# Reading a nanobody interface with acylphosphatase

The target is acylphosphatase: MINYHLLVAGRVQGVGFRWATLEIANELGLVGWVKNRADGQVEIVVQGQHAAVRTFLKRIQAGPNRWAQVDRVQVKQENLADFADFSIREGF

The starting nanobody, numbered sequentially along its chain: QLQLVESGGGLVQAGGSLRLSCTASGSTLWWGWFRQGPGKEREFVAVIRVDTGRIYYVDSVKGRFTISRDNAKNTLYLQMNSLKSEDTAVYYCAALDAFSNGEEYWGKGTRVTVSS

This is the structural model for those sequences.
Amino acid sequence: MINYHLLVAGRVQGVGFRWATLEIANELGLVGWVKNRADGQVEIVVQGQHAAVRTFLKRIQAGPNRWAQVDRVQVKQENLADFADFSIREGF
Amino acid sequence: QLQLVESGGGLVQAGGSLRLSCTASGSTLWWGWFRQGPGKEREFVAVIRVDTGRIYYVDSVKGRFTISRDNAKNTLYLQMNSLKSEDTAVYYCAALDAFSNGEEYWGKGTRVTVSS
Repeated sequence: MINYHLLVAGRVQGVGFRWATLEIANELGLVGWVKNRADGQVEIVVQGQHAAVRTFLKRIQAGPNRWAQVDRVQVKQENLADFADFSIREGF
Repeated sequence: QLQLVESGGGLVQAGGSLRLSCTASGSTLWWGWFRQGPGKEREFVAVIRVDTGRIYYVDSVKGRFTISRDNAKNTLYLQMNSLKSEDTAVYYCAALDAFSNGEEYWGKGTRVTVSS
């Protein structure tokens, strides 16, 4: 089990990024959350099996849907937290 | 521009049921319900990817809430059963337009209050 805290920069807000992220997280059996930040970045906390978290990161880096353009992903490993699901937080 | 209109909110006793409706003015790709409780961040409740029919629920509502659609009326429903006080929130309908640059749209919200 590993926990990554991601800050994603690019054309990432208002393009369905968080919905696509929810889908990918559920496909991979991951928990955590995704939200838009006031600075224009998307913030993700993702937790689960190491291989699944790595796959998640690759899919985010490549752009999780056809409308998003990901310029940079800042990755920081964090301590495990208590999550029951993957959620979208802070609305549109 | 996609417009979303919610209805069906109200006051209900714990253990009761409500059905929320959301009518859309156009085609949706992702469509679902979010809620914001007192002093809390807005979070998703239930969402559907319209083209695949895949449905996702937040864990706290699984087995109690059911999302469904009426395509002829272009309407999304949230059937809420076994309501609890923690379900008290403003419920928002939200969607992605199927034919835009993935633009995200919100309804104005409908209030649900669950009393003990």

All structures and outcomes here come from computation, and none has been measured in the laboratory.

## Around target Trp19, Trp67 and the Gly14–Gly16 loop

Problem: Binder Leu29 rests against target Trp67, Gly32 grazes target Trp19, and Ser100 forms a backbone hydrogen bond with Trp67. What does L29Y+G32F+S100E do?

Solution: The variant is predicted to bind far more weakly than its parent, the starting design. No reliable bound arrangement emerges. A ring in place of glycine may crowd Trp19, though any of the replacements could be responsible.

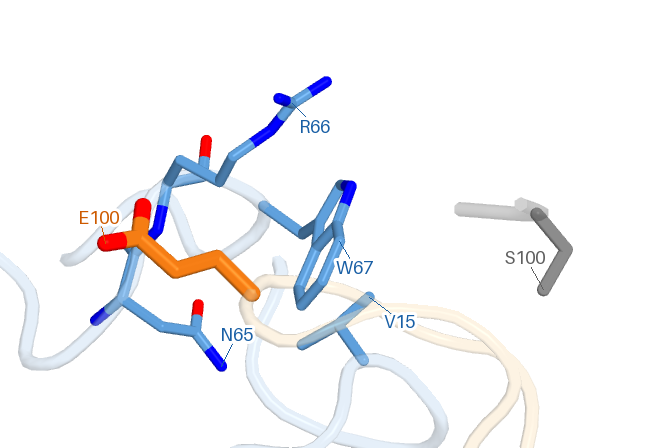
S100E overlaid on the parent's pose near target Arg66 and Trp67, with the old side chain gray, the new one orange and target residues blue. Each close-up shows one of several predicted models, with close polar atoms joined by dashes; only those that persist from model to model count as bonds in the text.

Problem: Binder Glu103 brushes target Gly14. Its neighbor Glu104 contacts target Gly14, Gly16 and Phe92, hydrogen-bonds to the Gly16 backbone and forms a salt bridge with Arg18. How does E103N+E104F fare?

Solution: It is predicted to impair binding severely, and its placement is uncertain. A plausible cause is that phenylalanine supplies neither the charge nor the hydrogen-bonding side chain of Glu104.

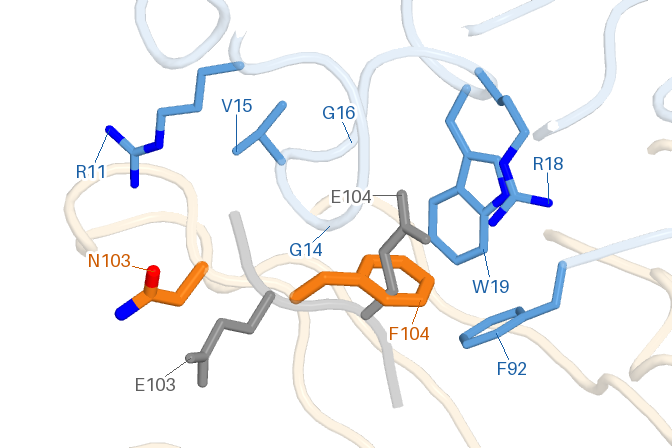
E103N+E104F near target Gly14, Gly16, Arg18 and Phe92.

Problem: Binder Trp30 lies against target Trp19 and Glu23, Trp31 skims Trp19, and Ser100 has its backbone hydrogen bond to target Trp67. What follows from W30F+W31M+S100D?

Solution: Predicted binding is essentially unchanged, and the parent stays. Phe30 keeps Trp19 but loses Glu23, Met31 and Asp100 preserve the earlier contacts, and binder Val47 reaches target Leu22. Small gains and losses may cancel.

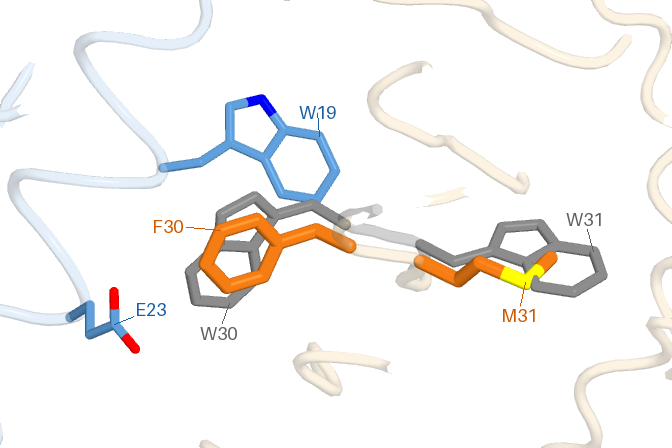
W30F+W31M beside target Trp19 and Glu23.

Problem: Binder Asn101 lightly touches target Gly14, Val15 and Trp67, while Glu103 just reaches Gly14. What is the effect of N101G+E103Q?

Solution: This variant is predicted to bind more tightly and becomes the parent. Both positions keep their faint contacts, and binder Trp106 now meets target Glu90. Glycine might let the binder loop bend with less strain, but its effect cannot be separated from removing the charge at 103.

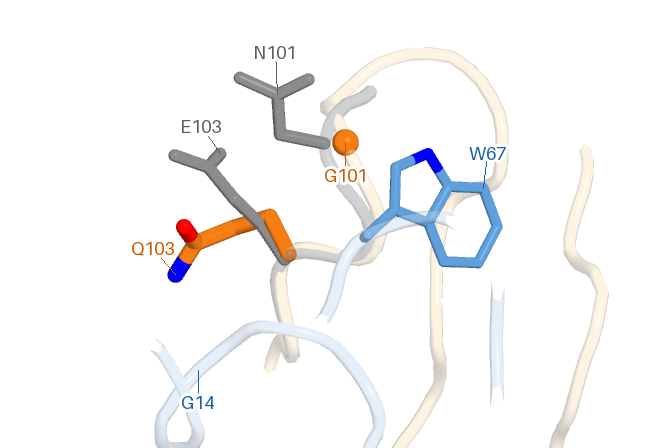
N101G+E103Q with target Gly14 and Trp67.

Problem: Binder Ala98 has no lasting target contact. In this parent, Glu104 pairs with target Arg18 and hydrogen-bonds to target Trp19. How does A98W+E104L compare?

Solution: Much weaker binding is predicted, with no dependable pose. Leucine can make neither polar interaction, which again suggests that the carboxylate matters, although the bulky binder Trp98 may also interfere.

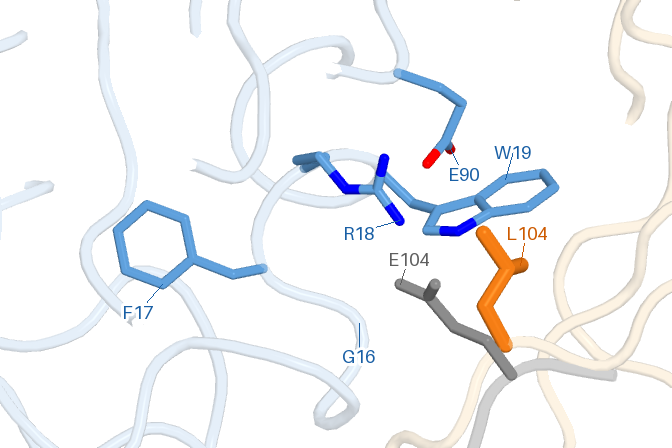
E104L overlaid on the parent's pose near target Arg18 and Trp19.

Problem: Binder Trp30 contacts target Trp19 and Glu23, and Gly101 sits at the edge of target Gly14, Val15 and Trp67. What happens with W30P+G101R?

Solution: The pair is predicted to impair binding greatly, and the complex cannot be modelled with confidence. Proline removes an aromatic surface and constrains the backbone, while arginine may overfill the space at 101.

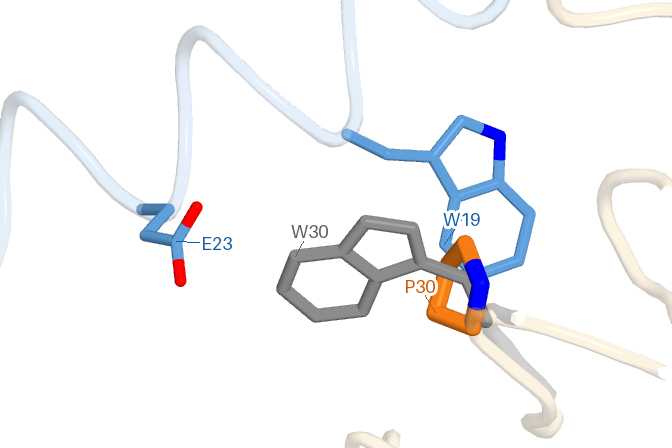
W30P overlaid on the parent's pose beside target Trp19 and Glu23.

## The target helix at Glu23 and the neighboring loops

Problem: Binder Trp30 leans on target Trp19 and Glu23, Arg49 forms a salt bridge with Glu23, and Leu96 touches target Gly16 and Trp19. What does W30F+R49S+L96V do?

Solution: It is predicted to improve binding, and all three replacements are carried forward. Phe30 adds target Ala20 to the old contacts, Ser49 hydrogen-bonds to Glu23, and Val96 keeps leucine's partners. Binder Thr52 and Tyr56 also gain hydrogen bonds to Glu23, and Val47 meets target Leu22. Binder Glu41 loses its salt bridge to target Lys35, and Trp106 leaves target Glu90. Together, the smaller side chains may let the helix settle closer.

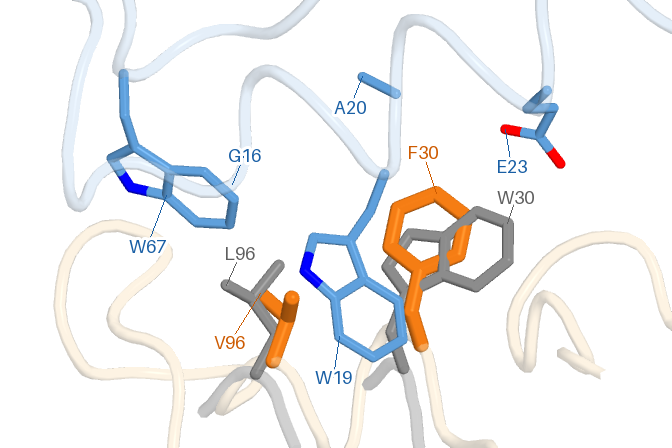
W30F+L96V with target Gly16, Trp19, Ala20 and Glu23.

Problem: Binder Ala98 grazes target Arg66 and Trp67, and Gly101 brushes target Gly14, Val15 and Trp67. How does A98V+G101V fare?

Solution: The variant is predicted to bind much more weakly. Val98 remains peripheral, Val101 presses on Trp67, and binder Glu104 trades its hydrogen bond with target Trp19 for one to the Gly16 backbone. The added branching may displace the binder loop.

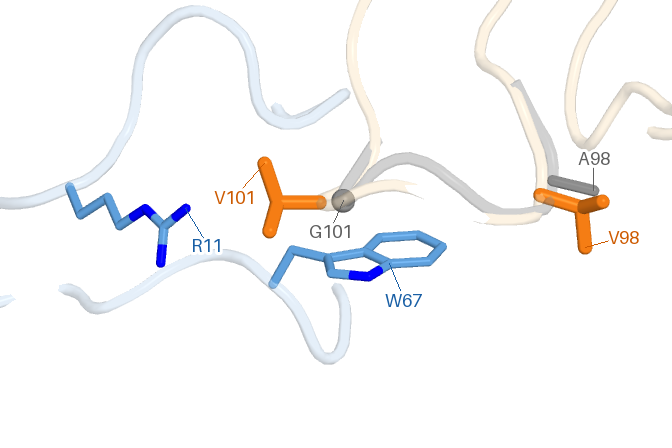
A98V+G101V near target Arg11 and Trp67.

Problem: Binder Phe30 covers target Trp19, Ala20 and Glu23, Ser49 hydrogen-bonds to Glu23, and Gly102 bonds backbone to backbone with target Gly16. What comes of F30M+S49Y+G102V?

Solution: The prediction is for far weaker binding, without a trustworthy pose. Valine may hinder the close backbone approach at 102, but losing the ring at 30 or adding one at 49 could also contribute.

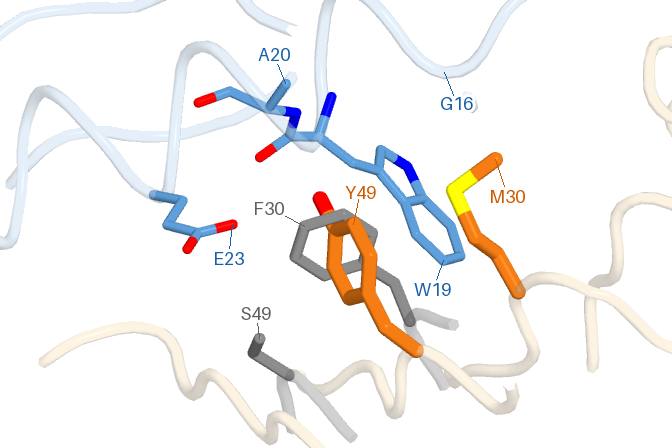
F30M+S49Y near target Trp19, Ala20 and Glu23.

Problem: Binder Asp97 makes glancing contact with target Trp67, and Gly102 shares a backbone hydrogen bond with target Gly16. What is expected of D97R+G102A?

Solution: These replacements are predicted to impair binding sharply. Arg97 finds no stable partner, while Ala102 keeps the backbone bond and adds contact with target Val15 and Trp67. Binder Glu104 shifts from target Trp19 toward Gly14 and Gly16, so even a methyl group at 102 may disturb the loop, as might the charge reversal at 97.

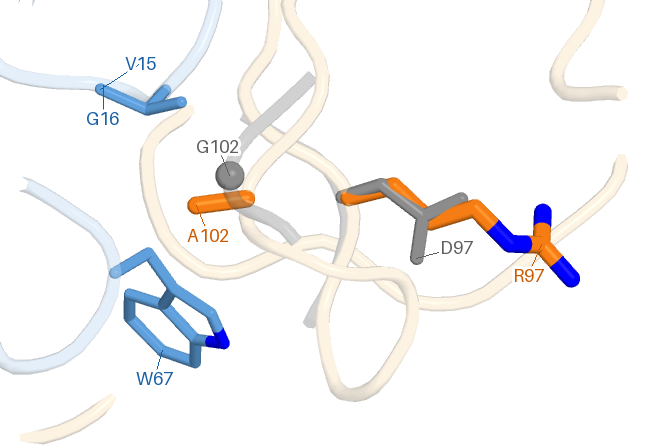
D97R+G102A with target Val15, Gly16 and Trp67.

Problem: Binder Ser49 hydrogen-bonds to target Glu23, and Gly102 to the backbone of target Gly16. How does S49Y+G102L compare with the parent?

Solution: It is predicted to bind far more weakly, and no clear docking emerges. Binder Phe30 is intact this time, so enlarging positions 49 and 102 appears sufficient to spoil the fit, though their shares are unknown.

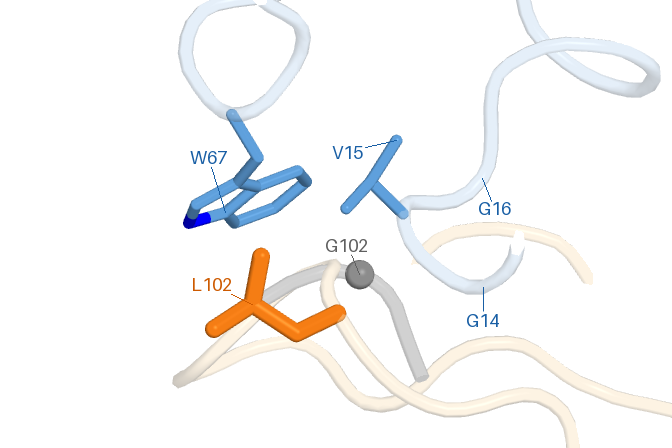
G102L overlaid on the parent's pose near target Val15, Gly16 and Trp67.

## The interface rim and the surface facing target Trp19

Problem: Neither Ile55 nor Phe99 of the binder touches the target consistently. What does I55T+F99D do?

Solution: Tighter binding is predicted, and this variant becomes the parent. Neither new residue holds a target contact, and binder Thr52 loses its hydrogen bond to target Glu23. Both replacements make the binder more polar, but the contacts do not explain the gain.

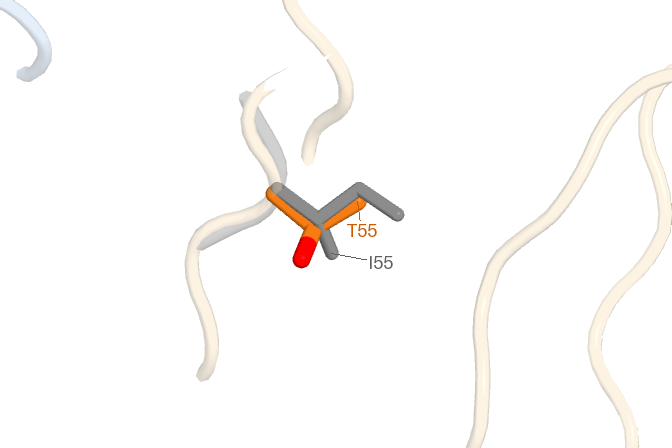
I55T, with no target residue near enough to be drawn.

Problem: Binder Phe30 lies on target Trp19, Ala20 and Glu23, and Val96 on target Gly16 and Trp19. What is the effect of F30M+V96M?

Solution: The variant is predicted to bind more weakly. Met96 keeps valine's partners, but Met30 loses Ala20, and binder Tyr56 loses its hydrogen bond to Glu23. New backbone bonds from binder Arg42 and Phe44 to target Glu90 and Ile88 apparently do not compensate. Flexible methionines may fit the helix less snugly.

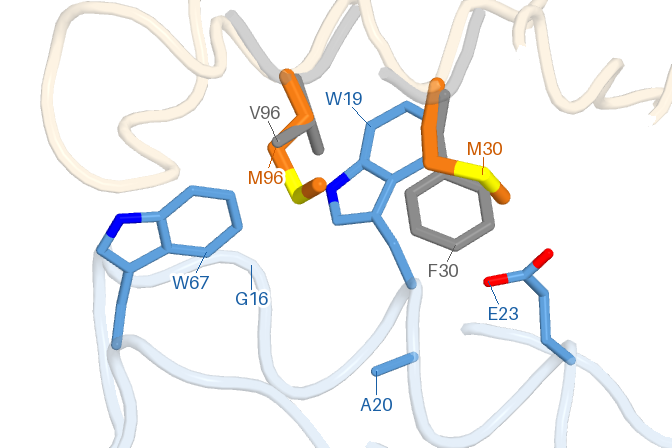
F30M+V96M beside target Gly16, Trp19, Ala20 and Glu23.

Problem: Binder Leu29 contacts target Trp67, while Gly32 skims target Trp19 and Ala94 rests against it. What happens with L29I+G32V+A94L?

Solution: The combination is predicted to impair binding severely. Ile29 retains Trp67, and both Val32 and Leu94 contact Trp19. Binder Phe44 moves from target Leu22 and Ser87 onto Trp19, and binder Phe34 loses target Ile88. Extra bulk around Trp19 probably pries the adjoining surfaces apart.

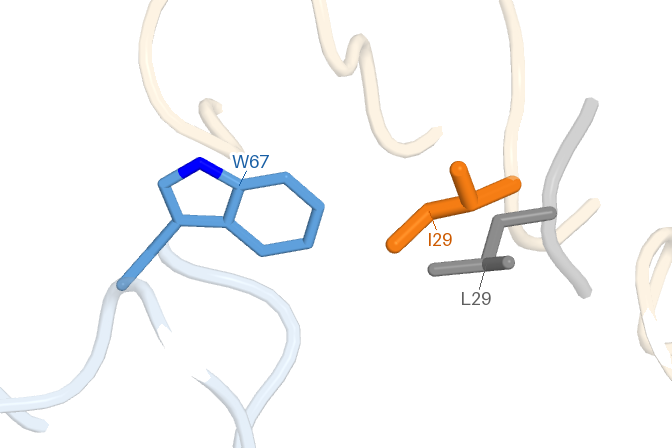
L29I next to target Trp67.

Problem: Binder Asp97 and Ala98 both touch target Trp67 lightly, and Ala98 also grazes target Arg66. How does D97T+A98F fare?

Solution: Binding is predicted to be much weaker. Thr97 stays marginal, and Phe98 now lies against Trp67. That added aromatic contact looks favorable, so the contacts leave the loss unexplained.

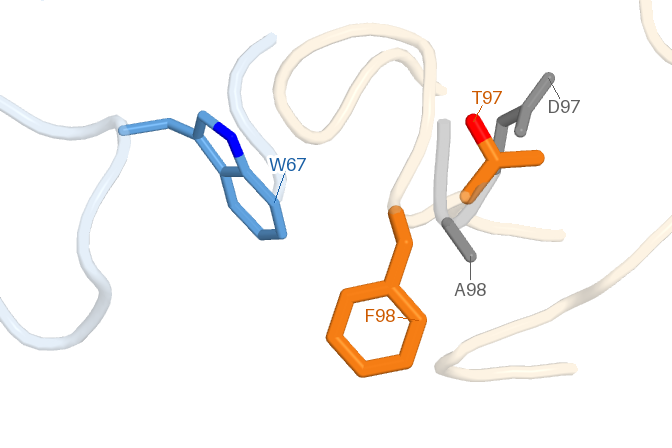
D97T+A98F beside target Trp67.

Problem: Binder Leu29 rests on target Trp67, and Trp31 and Gly32 only brush target Trp19. What follows from L29I+W31I+G32M?

Solution: This variant is predicted to bind far more weakly. Ile29 keeps Trp67, Ile31 has no regular partner, and Met32 presses on Trp19. Binder Val47 loses target Trp19 and Leu22, and Phe44 loses target Ser87, although binder Arg54 gains a salt bridge to target Glu27. Filling the space at 32 again seems to displace neighboring contacts.

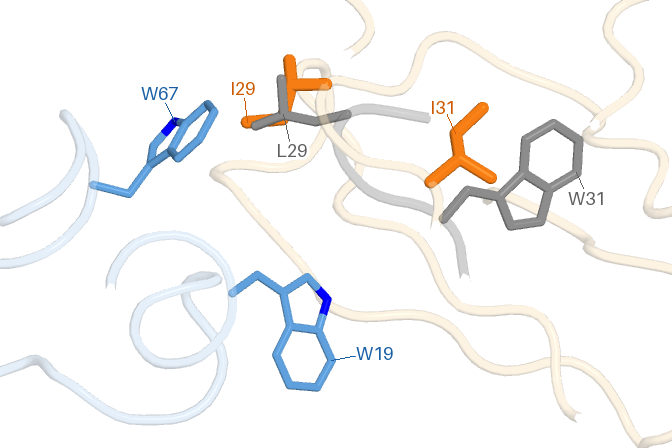
L29I+W31I with target Trp19 and Trp67.

## From target Glu23 across to Trp67

Problem: Binder Ser49 hydrogen-bonds to target Glu23, and Val96 contacts target Gly16 and Trp19. What does restoring the starting residues with S49R+V96L do?

Solution: It is predicted to impair binding. Arg49 regains its salt bridge and Leu96 keeps the same partners, but binder Phe30 loses target Ala20 and Tyr56 loses its hydrogen bond to Glu23. At least one of the smaller residues therefore seems to help, perhaps by leaving room for its neighbors to reach the helix.

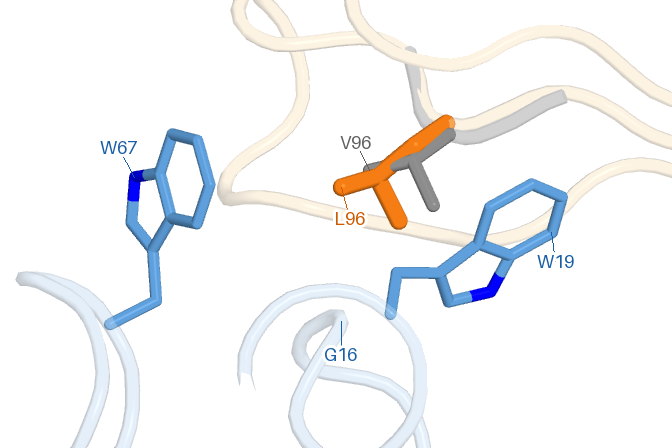
V96L near target Gly16, Trp19 and Trp67.

Problem: Binder Phe30 spans target Trp19, Ala20 and Glu23, while Ala95 scarcely reaches Trp19. How does F30L+A95Y compare?

Solution: Weaker binding is predicted. Tyr95 gets no firmer hold on Trp19, Leu30 loses Ala20, and binder Tyr56 no longer hydrogen-bonds to Glu23. The resemblance to F30M+V96M suggests that a flat ring suits position 30, though neither variant isolates it.

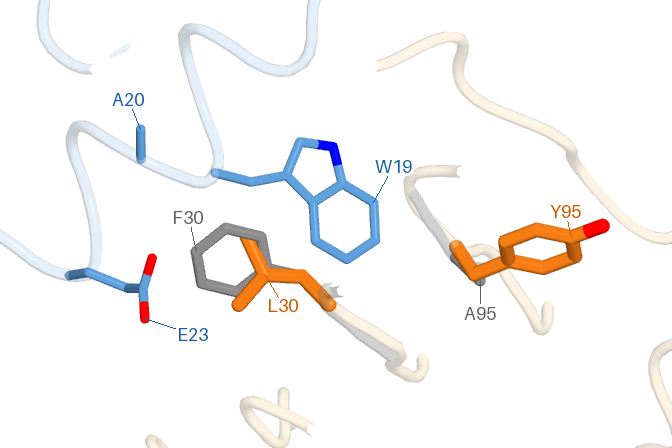
F30L+A95Y with target Trp19, Ala20 and Glu23.

Problem: Binder Ala95 grazes target Trp19, and Gly101 lightly meets target Gly14, Val15 and Trp67. What is the effect of A95W+G101W?

Solution: The variant is predicted to bind much more weakly. Trp95 still only grazes Trp19, while Trp101 lies against Trp67 and binder Glu104 loses its hydrogen bond to Trp19. The same bond disappears in the variant with Val101, which suggests that bulk at 101 distorts the loop.

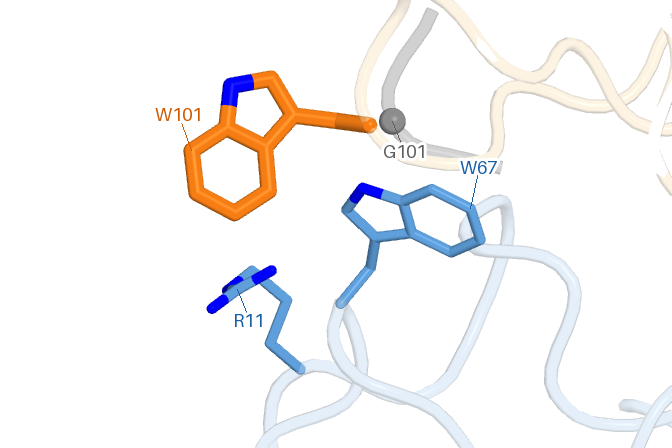
G101W near target Arg11 and Trp67.

## The interface as a whole

The best design carries W30F+R49S+I55T+L96V+F99D+N101G+E103Q. It is predicted to bind far more tightly than the starting nanobody, and its interface is modelled with confidence.

Its sequence is: QLQLVESGGGLVQAGGSLRLSCTASGSTLFWGWFRQGPGKEREFVAVISVDTGRTYYVDSVKGRFTISRDNAKNTLYLQMNSLKSEDTAVYYCAAVDADSGGQEYWGKGTRVTVSS

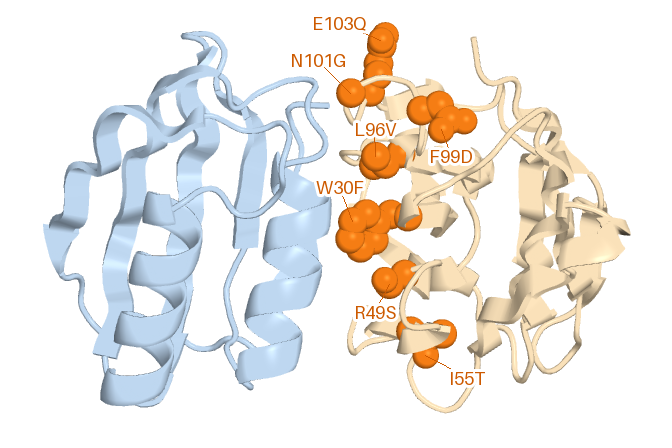
The final complex, with the target pale blue, the binder pale orange and side chains that differ from the start as orange spheres.

The predictions favor a hydrophobic cradle with room for target Trp19, formed by binder Phe30, Phe34, Val47, Ala94 and Val96, with glycine at 32. On either side, binder Leu29 covers target Trp67, Phe44 contacts target Leu22, Ser87 and Ile88, and Asp59 meets target Ala84 and Asp85.

For polar contacts, they favor the hydroxyl-bearing binder residues Ser49 and Tyr56 at target Glu23, and binder Glu104 at target Arg18 and Trp19. Glycine appears to suit binder positions 101 and 102, where the backbone approaches target Gly16. Polar residues at 55 and 99 are favored as a pair, for unclear reasons.

The predictions argue against enlarging binder positions 32, 94, 98, 101 and 102, giving up the aromatic ring at 30, or making 104 hydrophobic. Because the replacements come in groups, each preference is an inference. Across the variants, added bulk against target Trp19 or Trp67 often creates a contact while predicted binding weakens.